Reading substitutions in a minibinder against FGM9

The target is the short chain dehydrogenase FGM9 from Nectriaceae.

Target sequence: MSGISFKSFVQSQYTPIPLPNHDFTGQTILITGASRGLGLEAASHFYRLNASKIILAVRDARKGPECIAFVRQYNPSSNTTVECWELDLTNVETIRQFVAKAKNLARLDAVILNAGMATMSFQAIDGMEKTLATNVTGTFLLAIGLLPALRLSGLRNNIRPRMVLVSSQGHEAAAFAERDADDIFAALNDADKTDMTDRYDTSKLIQLLAFYALKDTVDKSWPDSITFTAVDPGLCDTDLTRDIPLLIRIIHRIMKMLLARTAEVGGRCLVLGAADDEHSHGAYFKDGVIGSPPVAVTDPEGVELKNRVFSQLKSLLYSVDPQIMDACPVMESDEEAIRLN

Starting binder sequence: GGELVVTTTEGEVLEIDFDPGNPEDLVRALVRVFEFLRERSDRIPAEDIERAVYLTITVLVKAYYRATHSPRRLREQKSHYVFRFPNFVIRIVA

This is the structural model for those sequences.
């Protein structure tokens, strides 16, 4: 039963991710979490593919020049505009300023929601646990705040803009023990009872649920207006370091060495998920290939959870920033308006 | 402790009991899952084996961390995971 080496076997079974060859000429692409890793590599691919403007949303604006230089090195003579805009998803004021700045764009063709973080320590920022603030409330406040700019761009330029969520295999591993709580976000913010070992995976599941609910909300009010896609770039060498036992850390590191994609290859997945293709709306891209929506959002229990999570998220976001929420008319429910009057 | 069950569409079953706090049990469980799936590689694509192994590692690492670093209340809690693939299902309780 002696076989080829484990590494050789795994590599021989891998489906290659093609280098994207789509034409992004004339397009304005906005990428969050663009200071390193998948986001920065995706920006370089969009640059190579002739995007007219690339907006790198980064937490530390001081890294802007370095990130711009990295992107431009592929062709320094290109006319592509590469800009770096400050965005800290835990800081609502930076989100407000970002959204306000985006309203002035001549066009916006794609928004790639790639920013995220993980921690096992509970830390609250303005009453929200930091992972939830970044991966959920901040991300969706930004996403909702950018919908008017996307819609206007679509109407002005006769295009269908795209909103892309960078998902994670971690959503499949989420226990989400708080799912049956009356107030899910209050339960997730209870430092004494919440399980921070599950937090990242739960945050990625909540992202996915909220993203598909946002898609449904936009489809109802603005049919055929914006393409929503989720992208799972697979296991990529951008993972978190934790205090875990040496033996388990060695195994995890070995599996990452054998199975993980480089950030460059993972960036290809983001670009493939952002390409304008009428078949993409609602799709879940896996390994650069268009696929069906995940079971998490299609099962009857998943659909119920999706709707409940999004309803509670909307209420929370209205308390966080009513002006951004009020500026996006699709958030208003016809059923809610009728019921109140 | 922990329990891991793999069931194929053909009715084949792998059942593993493990101590989440014991790294050798976690390694053994992971190896057994990999070998069980690999032995059926004529029906199970390599892509699905890779994702199954990754998801299993993720859950086992989380179970270990809860067992060794979390407050007693959380250590007594059991989490249930179900990973559905076209040709098999993995269930983990830990």
């Amino acid at each position: 039963m002696s076989g080829i080496s484990f590494k050789s076997f795994v590599q021989s079974q891998y489906t290659p991710i093609p280098l994207p060859n789509h034409d992004f000429t004339g397009q304005t692409i906005l990428i969050t979490g663009a200071s390193r890793g998948l986001g920065l590599e995706a920006a370089s691919h969009f640059y190579r593919l002739n995007a007219s403007k690339i907006i790198l949303a980064v937490r530390d604006a001081r890294k802007g020049p370095e990130c711009i230089a990295f992107v431009r090195q592929y062709n320094p003579s290109s006319n592509t505009t590469v800009e770096c805009w400050e965005l800290d998803l835990t800081n609502v004021e930076t989100i407000r300023q970002f959204v306000a700045k985006a309203k002035n764009l001549a066009r916006l063709d794609a928004v790639i929601l790639n920013a995220g973080m993980a921690t096992m320590s509970f830390q609250a920022i303005d009453g929200m646990e930091k992972t939830l603030a970044t991966n959920v409330t901040g991300t969706f406040l930004l996403a909702i705040g950018l919908l008017p700019a996307l819609r206007l761009s679509g109407l002005r330029n006769n295009i269908r803009p795209r909103m892309v969520l960078v998902s994670s295999q971690g959503h499949e591993a989420a226990a989400f023990a708080e799912r049956d709580a009356d107030d899910i976000f209050a339960a997730l913010n209870d430092a004494d009872k919440t399980d921070m070992t599950d937090r990242y995976d739960t945050s990625k599941l909540i992202q996915l649920l909220a993203f598909y609910a946002l898609k449904d909300t936009v489809d109802k009010s603005w049919p055929d207006s914006i393409t929503f896609t989720a992208v799972d770039p697979g296991l990529c060498d951008t993972d978190l370091t934790r205090d875990i036992p040496l033996l388990i850390r060695i195994i995890h590191r070995i599996m990452k060495m054998l199975l993980a994609r480089t950030a460059e290859v993972g960036g290809r997945c983001l670009v493939l998920g952002a390409a304008d293709d009428e078949h993409s709306h609602g799709a879940y891209f896996k390994d650069g290939v268009i696929g069906s929506p995940p079971v998490a959002v299609t099962d009857p229990e998943g659909v119920e959870l999706k709707n409940r999570v999004f309803s509670q998220l909307k209420s929370l976001l209205y308390s966080v920033d009513p002006q951004i929420m009020d500026a996006c008319p699709v958030m208003e429910s016809d059923e809610e308006a009728i019921r109140l009057n | 402790g922990g329990e891991l069950v793999v069931t194929t569409t053909e009715g084949e079953v792998l059942e593993i009991d493990f101590d989440p706090g014991n790294p050798e049990d976690l390694v053994r469980a992971l190896v057994r899952v990999f070998e069980f799936l690999r032995e059926r590689s004529d029906r199970i694509p390599a892509e699905d084996i890779e994702r199954a192994v990754y998801l299993t590692i993720t859950v086992l690492v989380k179970a270990y961390y809860r067992a060794t670093h979390s407050p007693r209340r959380l250590r007594e809690q059991k989490s249930h995971y179900v990973f559905r693939f076209p040709n098999f299902v993995i269930r983990i309780v830990a």

Nothing here rests on measurement: every structure and every effect on binding is a computed prediction.

How would you classify the binder variant with Leu74 to Ser and Phe83 to Tyr: affinity-enhancing, affinity-reducing or neutral?

Prediction: affinity-reducing relative to the parent, meaning the best design so far. The binder's Leu74 grazes target residues Lys193 to Asp195, and its Phe83 rests against the target's Ala173. Both substitutions add polarity, but the variant cannot be placed reliably on the target, so contacts cannot show which matters. The starting design remains the parent.

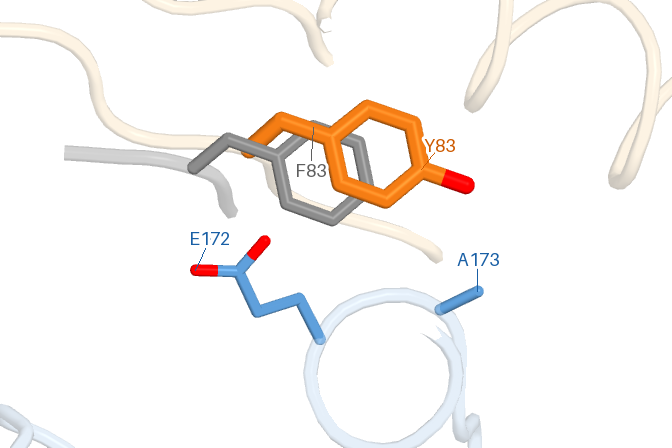
Phe83 to Tyr beside the target's Glu172 and Ala173, with the old side chain gray, the new one orange and target residues blue. The close-ups each come from a single predicted structure, whose polar contacts are dashed; some don't hold up in repeat predictions, and the text doesn't count them.

Is this binder improved by Ala46 to Val and Val61 to Tyr?

Prediction: it appears not; binding hardly changes. On the binder's second helix, Val46 keeps the target's Gln13 and adds Phe9. Val61 only skims the target's Ile244 and Ile248, whereas Tyr61 lies against Met120 and Ile244. The extra contact brings no evident benefit, and neither substitution is kept.

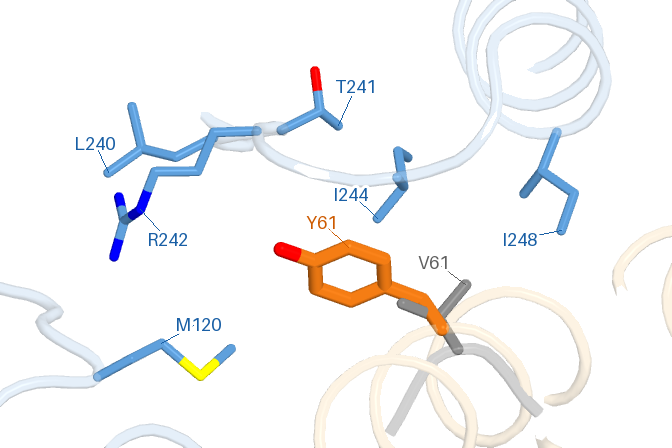
Val61 to Tyr among the target's Met120, Leu240, Ile244 and Ile248.

Do Tyr54 to Arg, Ile57 to Val and Lys62 to Thr do anything to binding at all?

Prediction: yes, they weaken it. In the parent, Tyr54 meets the target's Gln169 and Leu235, and Ile57 meets its His252 and Met255. The binder's Lys62 hydrogen-bonds to the target's Ala173 backbone and forms salt bridges with Asp198 and Asp201. A short, uncharged threonine cannot replace those bridges, though that is only one possible cause, since the variant's position is uncertain. The parent stays.

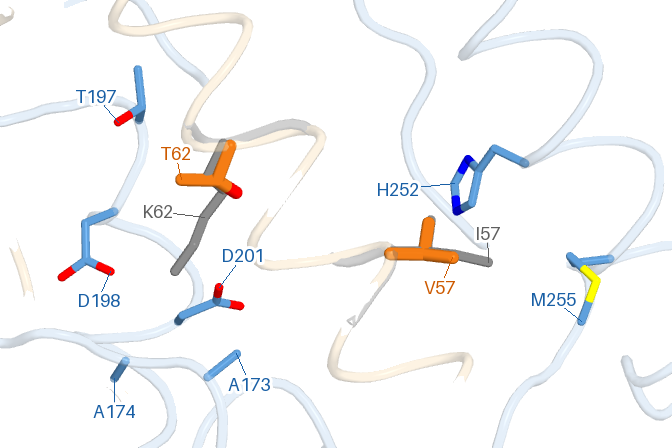
Lys62 to Thr and Ile57 to Val, laid onto the parent's pose, near the target's Asp198, Asp201, His252 and Met255.

Could you say whether Tyr65 to Thr is a favourable change for binding the target?

Prediction: neutral, neither favourable nor harmful. Tyr65, on the binder's second helix, touches the target's Met120 and Thr197. Threonine retains only Thr197, and the binder's Val27 loses the target's Ile251. The ring therefore seems dispensable, but with no gain the parent keeps it.

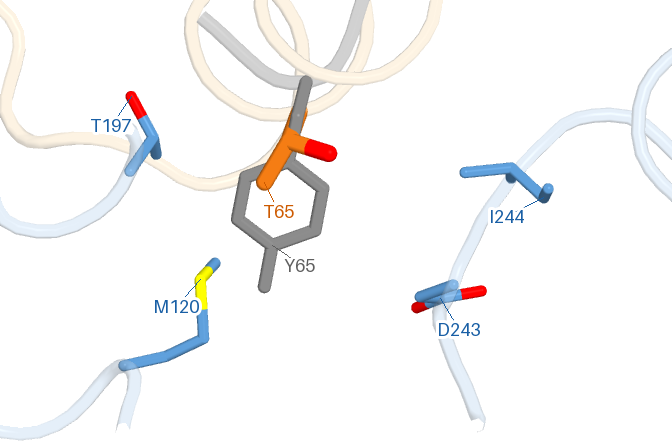
Tyr65 to Thr beside the target's Met120 and Thr197.

Is Thr58 to Tyr with Lys62 to Tyr an upgrade?

Prediction: no, a downgrade. Both original residues contact the target's Ala173, and no dependable arrangement emerges for the variant. The rings may crowd this spot, and removing lysine again leaves the target's Asp198 and Asp201 without their positive partner. The pair is dropped.

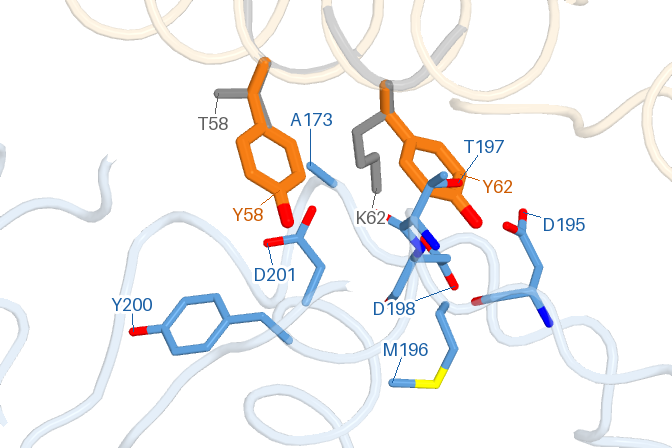
Lys62 to Tyr and Thr58 to Tyr, laid onto the parent's pose, near the target's Ala173, Asp198 and Asp201.

Would you class Thr58 to Ile with Val61 to Lys as affinity-enhancing, affinity-reducing or neutral?

Prediction: affinity-reducing. Isoleucine adds bulk beside the target's Ala173, and lysine brings a charge where valine brushes the target's nonpolar Ile244 and Ile248. Either could be costly, but the modelled complex is too uncertain to tell. The parent is unchanged.

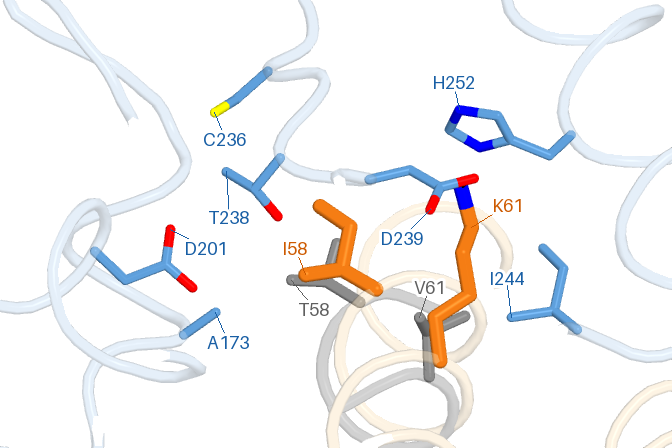
Val61 to Lys and Thr58 to Ile with the target's Ala173, Asp201, Ile244 and His252.

Is the binder improved by Phe83 to Leu?

Prediction: it appears so, and by a large margin. On the binder's third strand, leucine meets the target's Ala173 just as phenylalanine does. Elsewhere, the binder's Arg73 gains the target's Asp192, while its Val27, Phe34 and Tyr81 lose the target's Ile251, Phe6 and Ala173, respectively. These contacts do not explain so large a gain; perhaps a smaller, nonaromatic side chain fits more comfortably. The Leu83 variant becomes the parent.

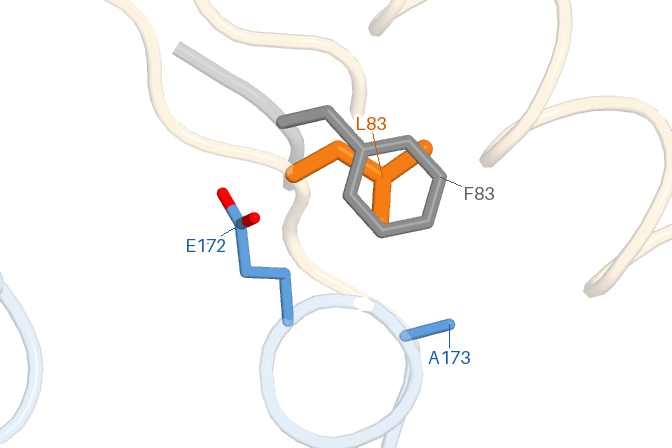
Phe83 to Leu beside the target's Glu172 and Ala173.

Do Arg38 to Asn and Leu55 to Ala affect binding at all?

Prediction: yes, they weaken it. Arg38 brushes the target's Ser2, Gly3 and Ile4, while asparagine finds no lasting partner. Leu55 covers the target's Gln169 and Glu172, while alanine reaches only Glu172. These losses may outweigh the new contacts of the binder's Phe34 with the target's Phe6 and Phe9, and a salt bridge from its Arg84 to the target's Asp299. Neither substitution is kept.

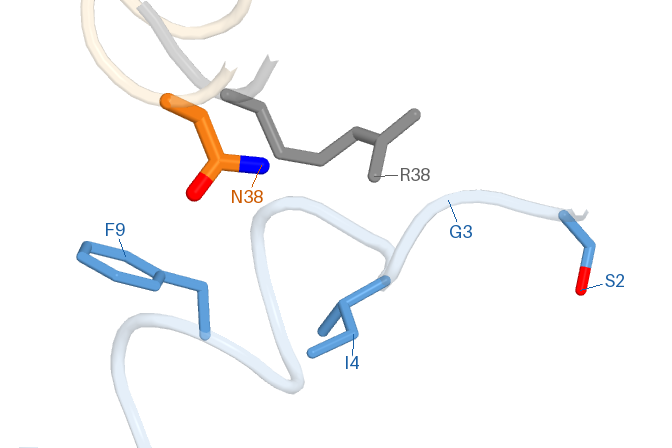
Arg38 to Asn near the target's Ser2, Gly3, Ile4 and Phe9.

May I ask whether Arg38 to Ile with Lys62 to Arg is a favourable change?

Prediction: no, strongly unfavourable. The parent's Arg38 makes only glancing contact, but its Lys62 engages the target's Ala173 backbone, Thr197, Asp198 and Asp201. The variant has no trustworthy placement. Arginine preserves the charge at 62, so the site may also need lysine's shape, although the substitution at 38 could share the blame. The parent stands.

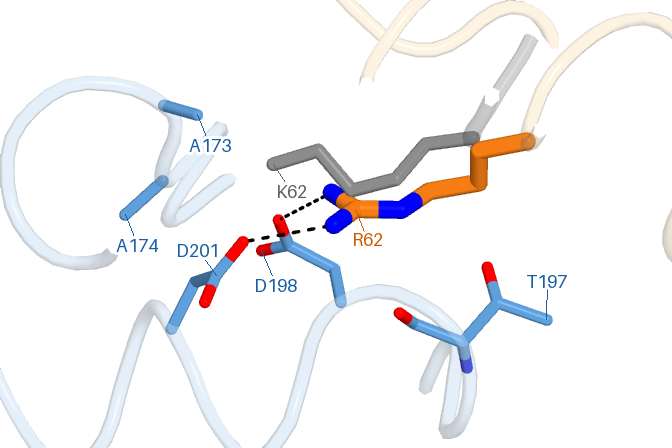
Lys62 to Arg among the target's Ala173, Thr197, Asp198 and Asp201.

Is Val31 to Met with Leu83 to Ala an upgrade?

Prediction: no, a steep downgrade. Position 31 loses its faint touch on the target's Met1, position 83 loses the target's Ala173, and the binder's Arg73 lets go of the target's Asp192. Alanine is plausibly too short at 83, though this step does not isolate it. Both substitutions are discarded.

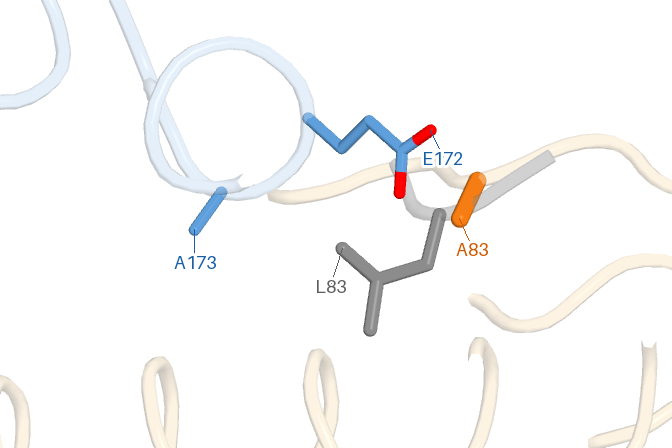
Leu83 to Ala beside the target's Glu172 and Ala173.

How would you classify His80 to Ile with Tyr81 to Met: affinity-enhancing, affinity-reducing or neutral?

Prediction: sharply affinity-reducing. Both original strand residues lie by the target's Ala175, the histidine only loosely. Ile80 makes no steady contact, while Met81 spreads over the target's Ala173 to Ala175 and the binder's Leu83 loses Ala173. Methionine may displace leucine, a cost that added contacts from the binder's Phe34 and Arg51 apparently cannot repay. The parent is retained.

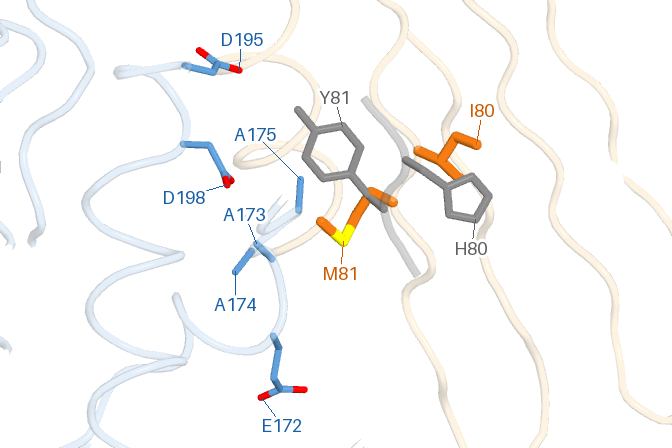
Tyr81 to Met and His80 to Ile along the target's Ala173, Ala174 and Ala175.

Is this binder improved by Arg66 to Gln?

Prediction: it appears not; binding worsens. Arg66, on the binder's second helix, forms a salt bridge with the target's Asp195. Glutamine still touches and hydrogen-bonds to that aspartate, which suggests that the charge itself matters. Other contacts also shift, including a lost hydrogen bond from the binder's Glu50 to the target's Ser12. Arg66 stays.

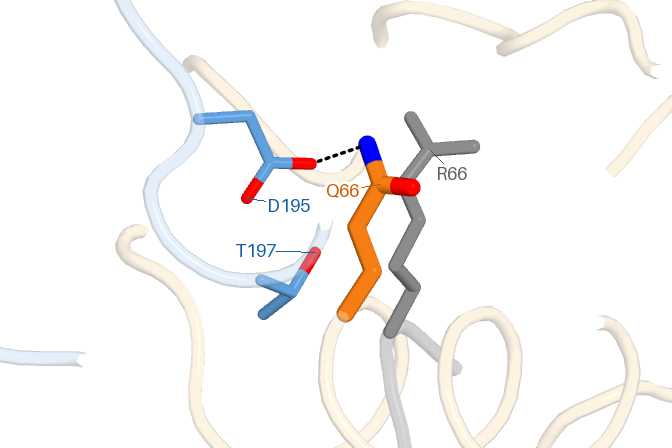
Arg66 to Gln beside the target's Asp195 and Thr197.

Do Arg38 to Met and Ile57 to Phe do anything to binding?

Prediction: yes, they strengthen it. Where arginine merely grazes the start of the target chain, Met38 settles against its Ile4 and Phe9. In this parent Ile57 meets the target's Met255, while Phe57 also reaches Ile251 and His252. The binder's Phe34 and Ala46 gain the target's Phe9 too, although Glu50 loses its bond to the target's Ser12. Fuller coverage of these largely nonpolar patches is the likely reason, and both substitutions pass into the parent together.

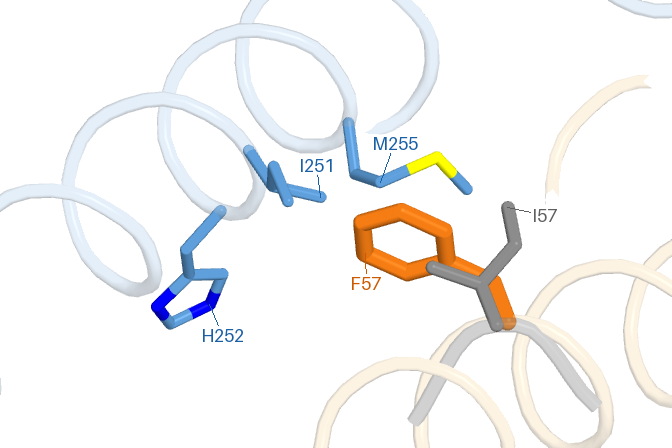
Ile57 to Phe against the target's Ile251, His252 and Met255.

Could you say whether Phe34 to Leu, Leu55 to Tyr and Phe57 to Tyr make a favourable combination?

Prediction: no, a very unfavourable one. Leu34 keeps the target's Phe6 but loses Phe9. Tyr55 retains the target's Gln169 and Glu172, and Tyr57 keeps phenylalanine's partners while adding a hydrogen bond to the target's His252. The binder's Thr58 gains the target's Ala173, but its Arg51 loses a salt bridge to Glu172. Less coverage at 34 or crowding at 55 could be responsible, but this step cannot separate the substitutions, and none is kept.

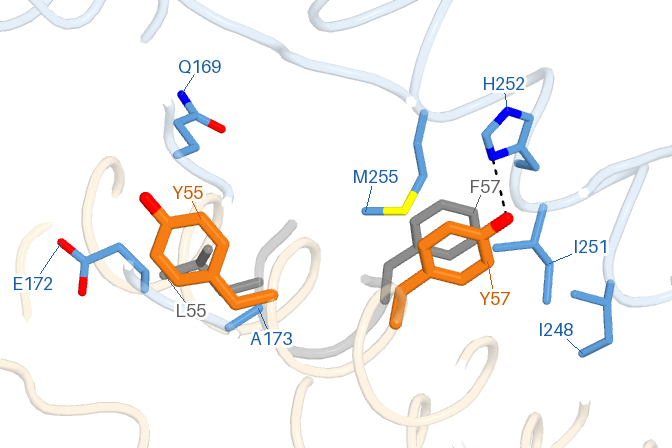
Phe57 to Tyr and Leu55 to Tyr with the target's Gln169, Glu172, His252 and Met255.

Is the combination of Glu47 to Ile, Glu50 to Gly and Phe57 to Tyr an upgrade?

Prediction: yes, an upgrade. Position 47 remains in light contact around the target's Gln13, and Gly50 only skims the target's Leu259, on which glutamate rests. Tyr57 again hydrogen-bonds to the target's His252 and now adds Ile248, while the binder's Arg51 switches its salt bridge from the target's Glu172 to Asp287. Tyrosine seems suited to a nonpolar patch containing a histidine, which suggests the previous step suffers at 34 or 55. No substitution earns the credit alone, and all are carried forward.

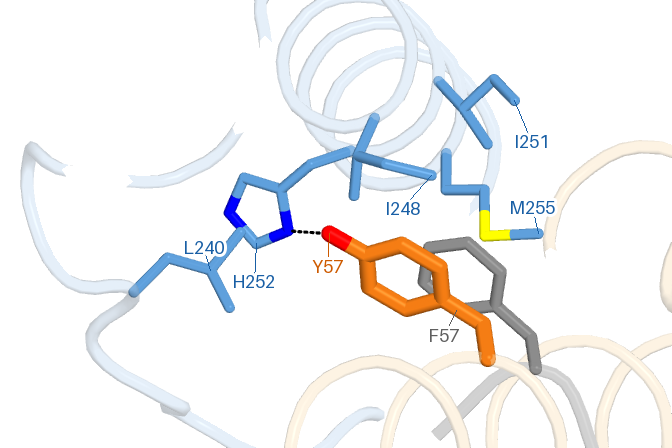
Phe57 to Tyr among the target's Ile248, Ile251, His252 and Met255.

The best design overall carries Arg38 to Met, Glu47 to Ile, Glu50 to Gly, Ile57 to Tyr and Phe83 to Leu. It is predicted to bind far better than the start, and its interface is modelled with confidence.

Final binder sequence: GGELVVTTTEGEVLEIDFDPGNPEDLVRALVRVFEFLMERSDRIPAIDIGRAVYLTYTVLVKAYYRATHSPRRLREQKSHYVLRFPNFVIRIVA

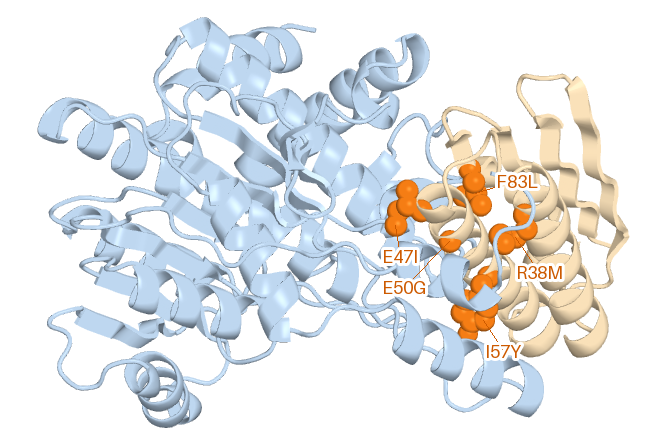
The final complex, with the target pale blue, the binder pale orange and side chains that differ from the start as orange spheres.

Around the target's Ala173, the predictions favour a medium-sized aliphatic side chain at binder position 83, where leucine gives the only gain traceable to a single substitution. Beside it, they favour positive charges, with Lys62 facing the target's Asp198 and Asp201 and Arg66 facing its Asp195, although Lys62 is only ever replaced alongside other substitutions.

On the nonpolar surfaces, they favour generous coverage: Phe34 and Met38 over the target's Ile4, Phe6 and Phe9, and an aromatic ring at 57 against its helix from Ile248 to Met255. The binder's Tyr54 and Leu55 fill out the interface, while its ring at 65 appears optional.

The predictions argue against removing the charge at 66 and, less certainly because the evidence comes from combinations, against replacing Lys62 even with arginine, enlarging Thr58, changing the size of Leu55, shrinking Leu83 to alanine or disturbing His80 and Tyr81.